Client: The target is a phage tail assembly protein from Thermodesulfobacteriota, possibly just one domain of it: MRTVDIELKYPVTVDGHEYKKLSMRAPKVRDQIVAQKASGKEEMELTLFANLCEITPDVLEELELADYSQLHSAYHDFLS

The starting binder is a nanobody, numbered sequentially along its chain: QVQLVESGGGLVQAGDSLRVSCAGSGFDFSDDVLGWFRQAPGKEREFVASISWLGLPLYADSVRGRFTISRDNAESMMYLQMNSLKPEDTAVYYCAASEYAFLFAGFAEFYDYWGQGTQVTVSS

Co-folded model of the target and the binder:
Amino acid sequence: MRTVDIELKYPVTVDGHEYKKLSMRAPKVRDQIVAQKASGKEEMELTLFANLCEITPDVLEELELADYSQLHSAYHDFLS
Amino acid sequence: QVQLVESGGGLVQAGDSLRVSCAGSGFDFSDDVLGWFRQAPGKEREFVASISWLGLPLYADSVRGRFTISRDNAESMMYLQMNSLKPEDTAVYYCAASEYAFLFAGFAEFYDYWGQGTQVTVSS
């Protein structure tokens, strides 16, 4: 399984758990199908990335944009 | 009546900088992914850079570290700052926009609106 590790520049704490690193797996067709159940592009992207990192969307919502940008770039790199 | 109009192209020397702009009208830029693509004679149109509705940029490997994309939603403008230009950057540069390209920002077929292009020529 292809994965990439993303070290957070600004660790976050959600529900008492600290996140310093996220690990994103390469997207599959089933991941896109599940994400399409969301009701808008913002929720769809958050759902997709959360599933690929095996976390809740709440964790992503707490990230600084600099760190979210790393996930965004990693996702698009998998598509090339 | 959605329109995208590029400007700022021209003839420059290798190593120079150039800034191209894209003006949008007839729609709200703020919800769209915006992109720059380029096409050299006899070649397919290729991805250069995109910027998401959150302001998150993506770059083709060939331009990473040299080009910077930005957007100004209040003015309905997108920019591409091109530094350290090379003869290989010679192309017609097109701006593009879509609300649907957000998960496929590097793929031209996902963009709905296109400008007519501005020529950038880099001589040695």

Where do they meet?

Consultant: On a largely helical surface. The binder's CDR2 lies against target K41, E42 and the stretch from Y68 to H76, while CDR3 reaches K41, M44, E45, L48, Y75, H76 and L79. In CDR1, the backbone of D31 hydrogen-bonds to target K41. All structures and effects on binding here are computed, not measured. Each trial edits the parent, meaning the best binder so far.

Client: What does L58Y do? In CDR2, L58 rests against target H72, S73 and H76.

Consultant: It is predicted to strengthen binding and is carried forward. Tyrosine gives up H72 but reaches target D77, hydrogen-bonding to it and to the backbone of H76 and D77. A ring that keeps the packing while adding a polar tip probably outweighs the new closeness of binder D61 to the like-charged D77.

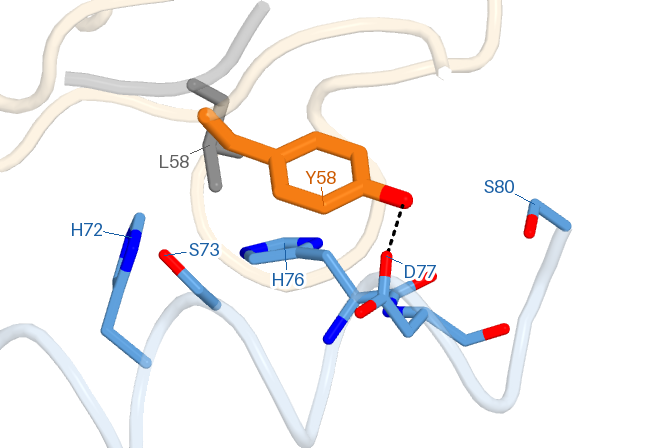
L58Y beside target H72, S73, H76 and D77, with the old side chain gray, the new one orange and target residues blue. Throughout, dashed lines are the polar contacts of just the one model drawn; some don't hold up in repeat predictions, and the text doesn't count them.

Client: What about L103T with F107M, in CDR3? L103 contacts target E45, L48 and Y75, with a backbone hydrogen bond to Y75, and F107 touches target L79.

Consultant: Predicted binding is much weaker, and no reliable bound arrangement emerges. Both edits may cost hydrophobic contact, but this trial cannot separate them.

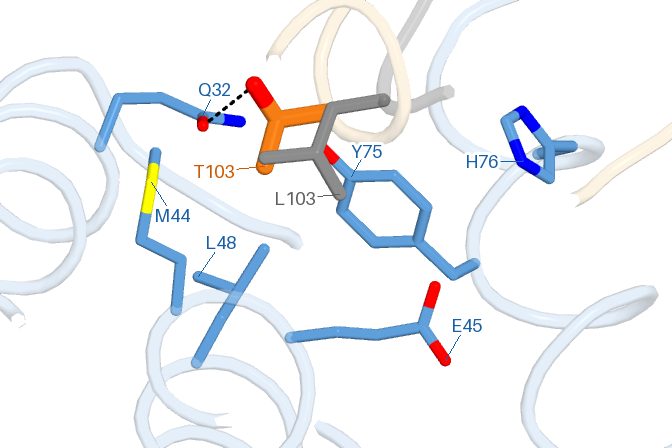
L103T near target E45, L48 and Y75.

Client: And Y58Q, replacing the tyrosine that lies on target S73, H76 and D77 and hydrogen-bonds to the last two?

Consultant: The predicted effect is strongly negative, leaving the binder's placement uncertain. Glutamine can form hydrogen bonds too, so the missing ingredient is probably the broad, rigid ring.

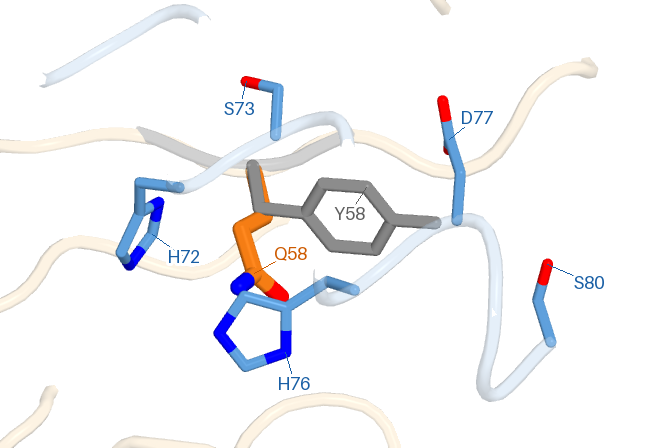
Y58Q overlaid on the parent's pose, near target S73, H76 and D77.

Client: How does L56A fare with E99Y? In CDR2, L56 nestles among target L65, Y68, S69 and H72, while E99 in CDR3 only grazes target K41.

Consultant: The pair is predicted to weaken binding greatly, with no dependable complex. Alanine would leave the leucine's niche underfilled, and tyrosine removes a negative charge near the target's lysine. Either could matter.

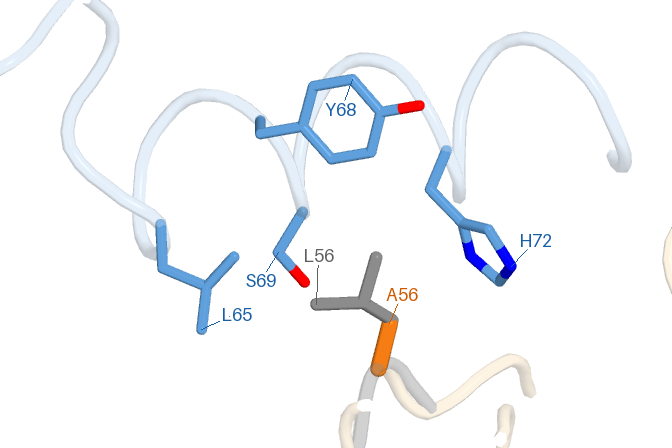
L56A overlaid on the parent's pose, among target L65, Y68, S69 and H72.

Client: What of S52L and A105N? S52 in CDR2 just brushes target H72, and A105 in CDR3 brushes target H76.

Consultant: Predicted binding falls steeply, and the binder has no clear position. Such light contacts explain little, though larger side chains might crowd the loops.

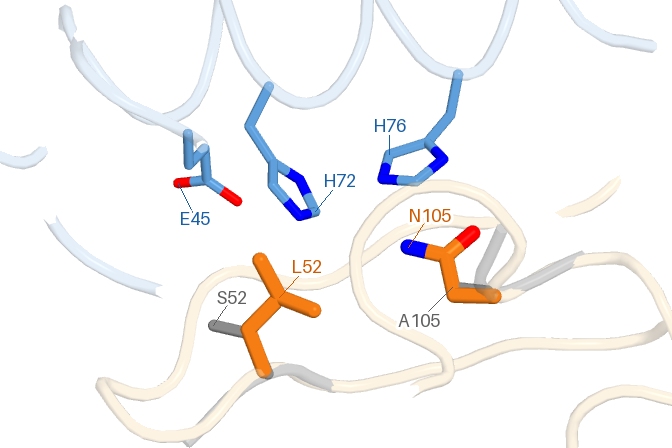
S52L and A105N overlaid on the parent's pose, near target H72 and H76.

Client: Does F107V change things, given that F107 leans on target L79?

Consultant: It has a large negative predicted effect and yields no trustworthy complex. Valine is hydrophobic but may be too short to cover L79.

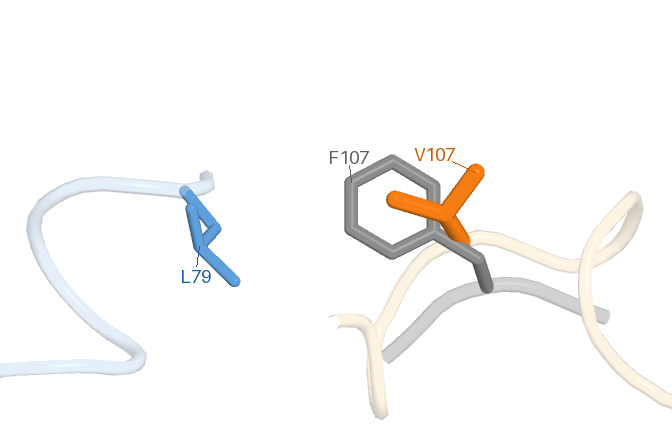
F107V beside target L79.

Client: And F107M alone, at that same contact with L79?

Consultant: Again predicted binding is far weaker, without a settled placement. Methionine is longer than valine, so the flat ring itself seems to matter. This edit is also enough to account for the earlier result with L103T, leaving the threonine's own effect unknown.

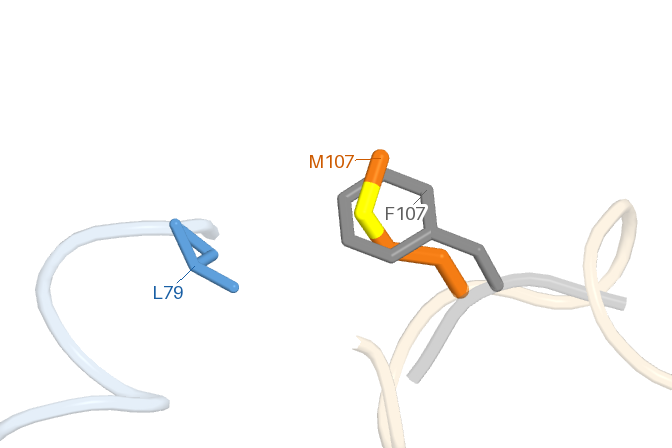
F107M beside target L79.

Client: What happens with L103F, where leucine fits against target E45, L48 and Y75?

Consultant: It is predicted to weaken binding sharply, and the docking becomes unreliable. Phenylalanine is just as nonpolar, which suggests that this spot selects for shape and cannot accommodate the ring.

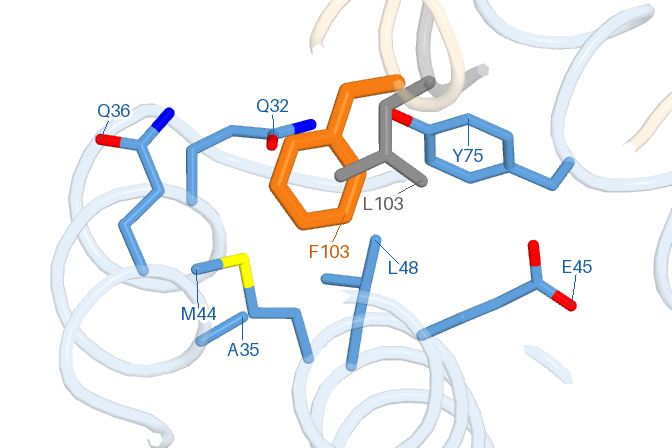
L103F among target M44, E45, L48 and Y75.

Client: How about S52R with F102P? S52 skims target H72. F102, in CDR3, lies against target K41 and M44, and its backbone hydrogen-bonds to H76.

Consultant: The predicted effect is heavily negative, with no credible bound structure. Proline removes the aromatic ring and restricts the backbone, while arginine adds bulk and charge. Their shares cannot be told apart.

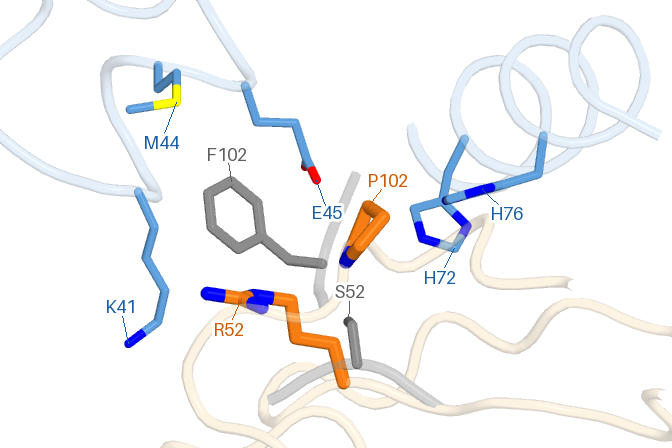
F102P and S52R overlaid on the parent's pose, near target K41, M44, H72 and H76.

Client: What does L56P do to the leucine's seat among target L65, Y68, S69 and H72?

Consultant: Predicted binding is much weaker, and how the chains meet is unresolved. Proline has less reach than leucine and may also bend CDR2 out of shape.

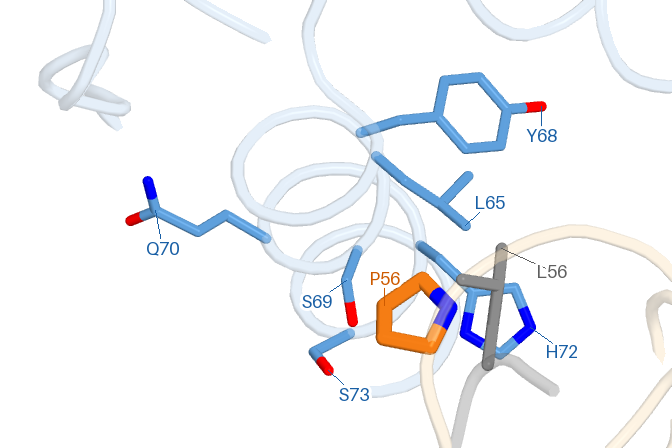
L56P overlaid on the parent's pose, by target L65, Y68, S69 and H72.

Client: And W53R with L56T? W53, in CDR2, covers target K41 and E42, and L56 occupies that same seat by Y68 and H72.

Consultant: Together they are predicted to weaken binding severely, giving no firm placement. Arginine might pair with E42 but could repel K41, and threonine is shorter and more polar than leucine. Neither can be singled out.

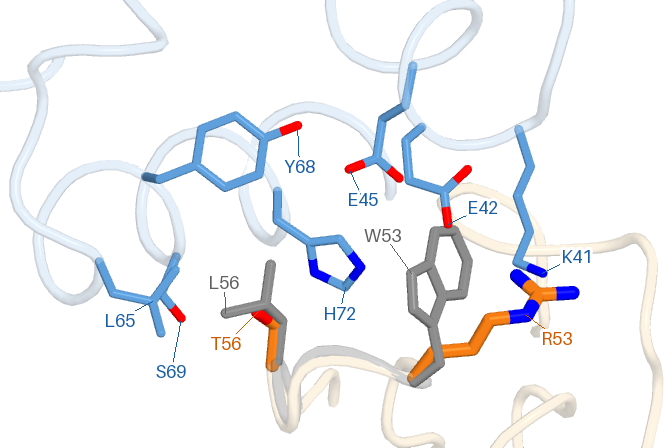
W53R and L56T overlaid on the parent's pose, near target K41, E42, Y68 and H72.

Client: What about Y58W with F104Y? Y58 lies along target S73, H76 and D77, hydrogen-bonding to the last two, and F104 in CDR3 touches target L79.

Consultant: Predicted binding is stronger, so both edits enter the parent. W58 loses the hydrogen bonds to the target backbone but keeps one to D77 and extends its packing to S80. Y104 stays on L79 and adds a hydrogen bond to target Q32, while the backbone of binder P57 now bonds to target S73. Wider ring coverage and the added hydroxyl could each help, but neither is tested alone.

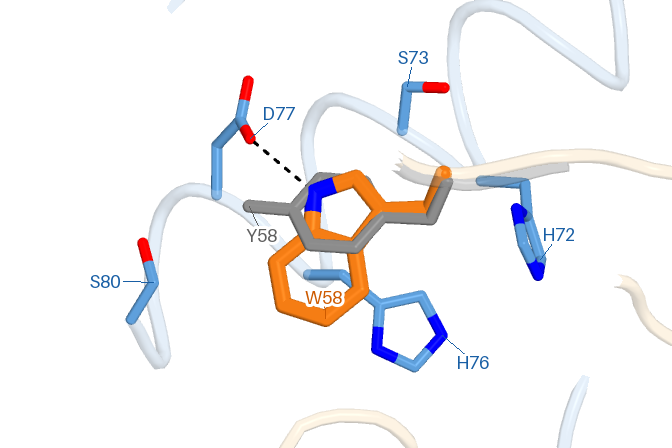
Y58W against target S73, H76, D77 and S80.

Client: What comes of W58L with A105S? W58 spans target S73, H76, D77 and S80, and A105 is in faint contact with target H76.

Consultant: The predicted effect is strongly negative, and the complex is poorly defined. Leucine would surrender the ring and its hydrogen bond to D77. Yet the starting design docks with leucine here, so the serine may contribute.

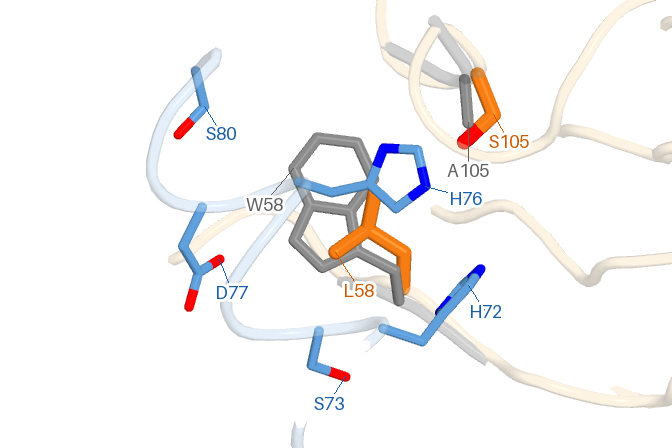
W58L and A105S overlaid on the parent's pose, near target S73, H76 and D77.

Client: And W58T alone, on that stretch from target S73 to S80?

Consultant: Predicted binding drops a long way, with no convincing arrangement. Threonine has a hydroxyl, but is probably too short to cover the surface or reach D77.

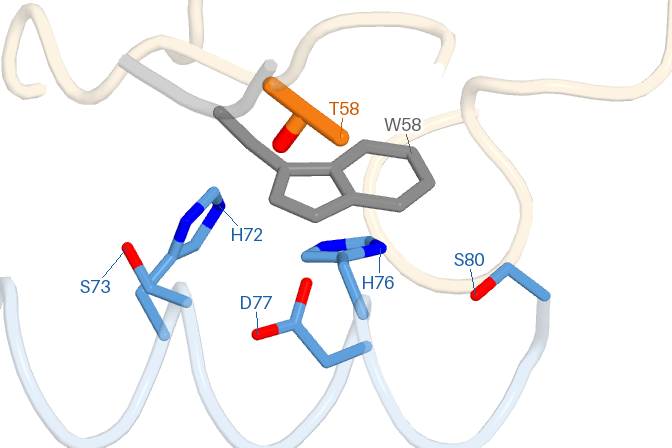
W58T near target S73, H76, D77 and S80.

Client: How does L103V compare with the leucine against target E45, L48 and Y75?

Consultant: It is predicted to weaken binding greatly, leaving the docking in doubt. Valine is shorter and branches next to the backbone, so it may fall short of these residues. With the phenylalanine result, that suggests a narrow tolerance for size and shape.

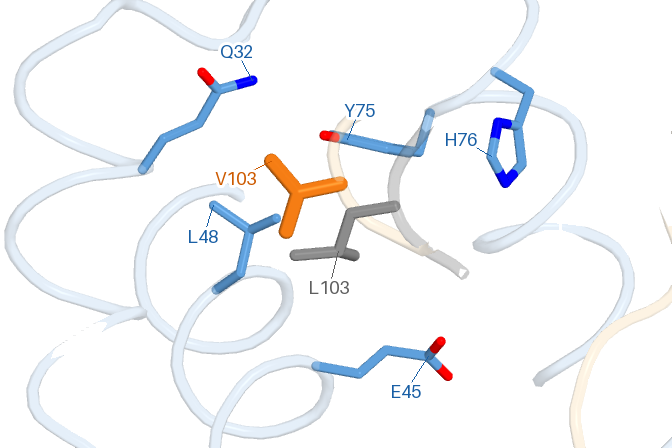
L103V near target E45, L48 and Y75.

Client: What about L103Q, replacing the same contacts?

Consultant: Predicted binding is far weaker, and no bound structure can be trusted. Glutamine is close to leucine in size, but its polar amide probably suits target L48 and Y75 poorly.

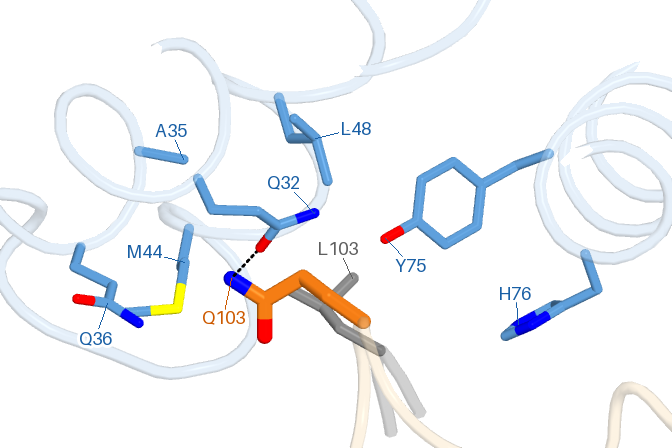
L103Q near target M44, L48 and Y75.

Client: And W58N, where tryptophan covers target S73 to S80 and hydrogen-bonds to D77?

Consultant: The predicted effect is large and negative, with the binder's position unclear. As with glutamine and threonine, hydrogen-bonding ability apparently cannot replace a broad packing surface.

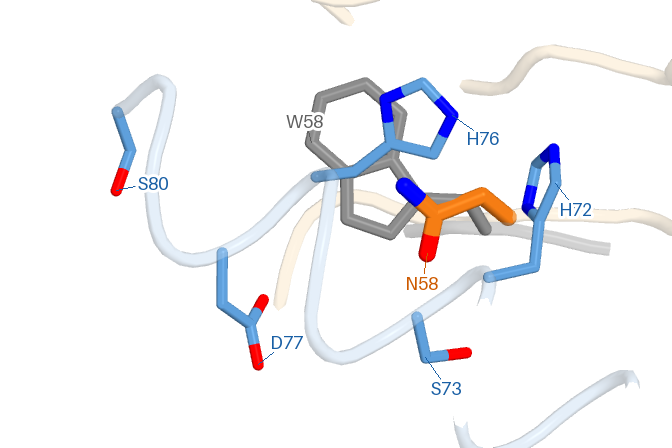
W58N near target S73, H76, D77 and S80.

Client: What do S52A and P57A do in CDR2? S52 hardly meets target H72, and the P57 backbone hydrogen-bonds to target S73.

Consultant: They are predicted to weaken binding sharply, with no reliable placement. The contacts don't explain this, since alanine could make the same backbone bond. The proline's rigidity or the serine's hydroxyl may help shape the loop.

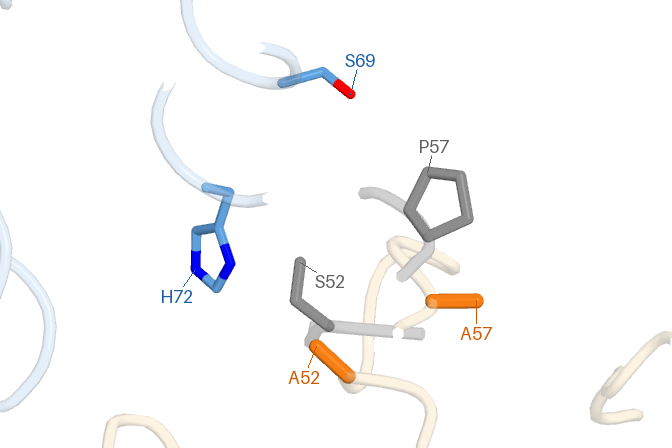
P57A and S52A near target S69 and H72.

Client: How about D31Q with L103S? The D31 backbone bonds to target K41, and L103 sits against target E45, L48 and Y75.

Consultant: Predicted binding is much weaker, and the complex is again uncertain. A small, polar serine would fit the pattern of losses at 103, but D31Q also removes a negative charge near K41, so the cause is not isolated.

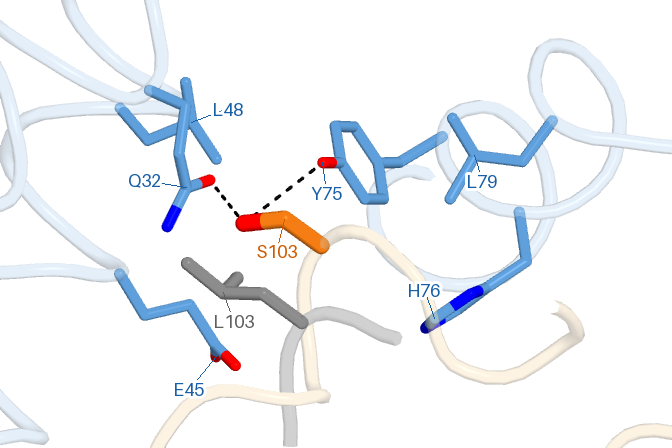
L103S near target E45, L48 and Y75.

Client: Which design comes out best overall?

Consultant: The one carrying L58W and F104Y relative to the start: QVQLVESGGGLVQAGDSLRVSCAGSGFDFSDDVLGWFRQAPGKEREFVASISWLGLPWYADSVRGRFTISRDNAESMMYLQMNSLKPEDTAVYYCAASEYAFLYAGFAEFYDYWGQGTQVTVSS

Its predicted binding is far stronger than the starting design's, though the modelled interface is only moderately certain. In the binder's framework, R64 forms a salt bridge with target D77, and the like-charged D61 remains nearby.

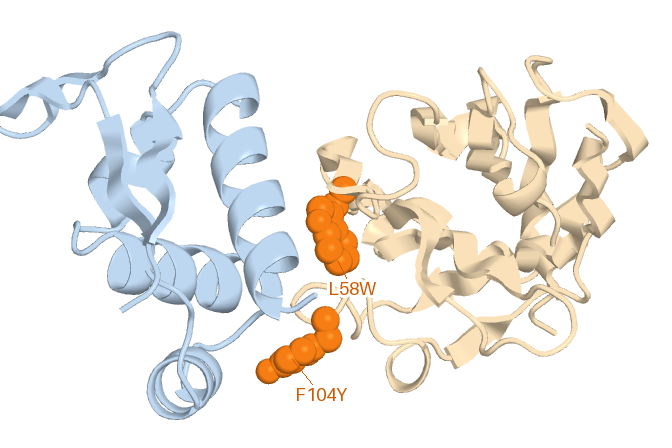
The final complex, with the target pale blue, the binder pale orange and side chains that differ from the start as orange spheres.

Client: So what does this target want from a binder?

Consultant: The predictions favor a large aromatic at binder position 58 that lies along target S73 to S80 and hydrogen-bonds to D77. They favor leucine at 103 against target L48 and Y75, leucine at 56 by target Y68 and H72, and phenylalanine at 107 on target L79. Tyrosine at 104 reaches target Q32, though its benefit is not isolated. Binder W53 and F102 cover the region around target K41 and are worth keeping, on evidence from paired edits only, as are S52, P57 and A105.

The predictions argue against ringless polar residues at 58, proline at 56, valine or methionine at 107, and anything bulkier, shorter or more polar at 103. Polar groups appear most useful here when they come on a ring that preserves the packing.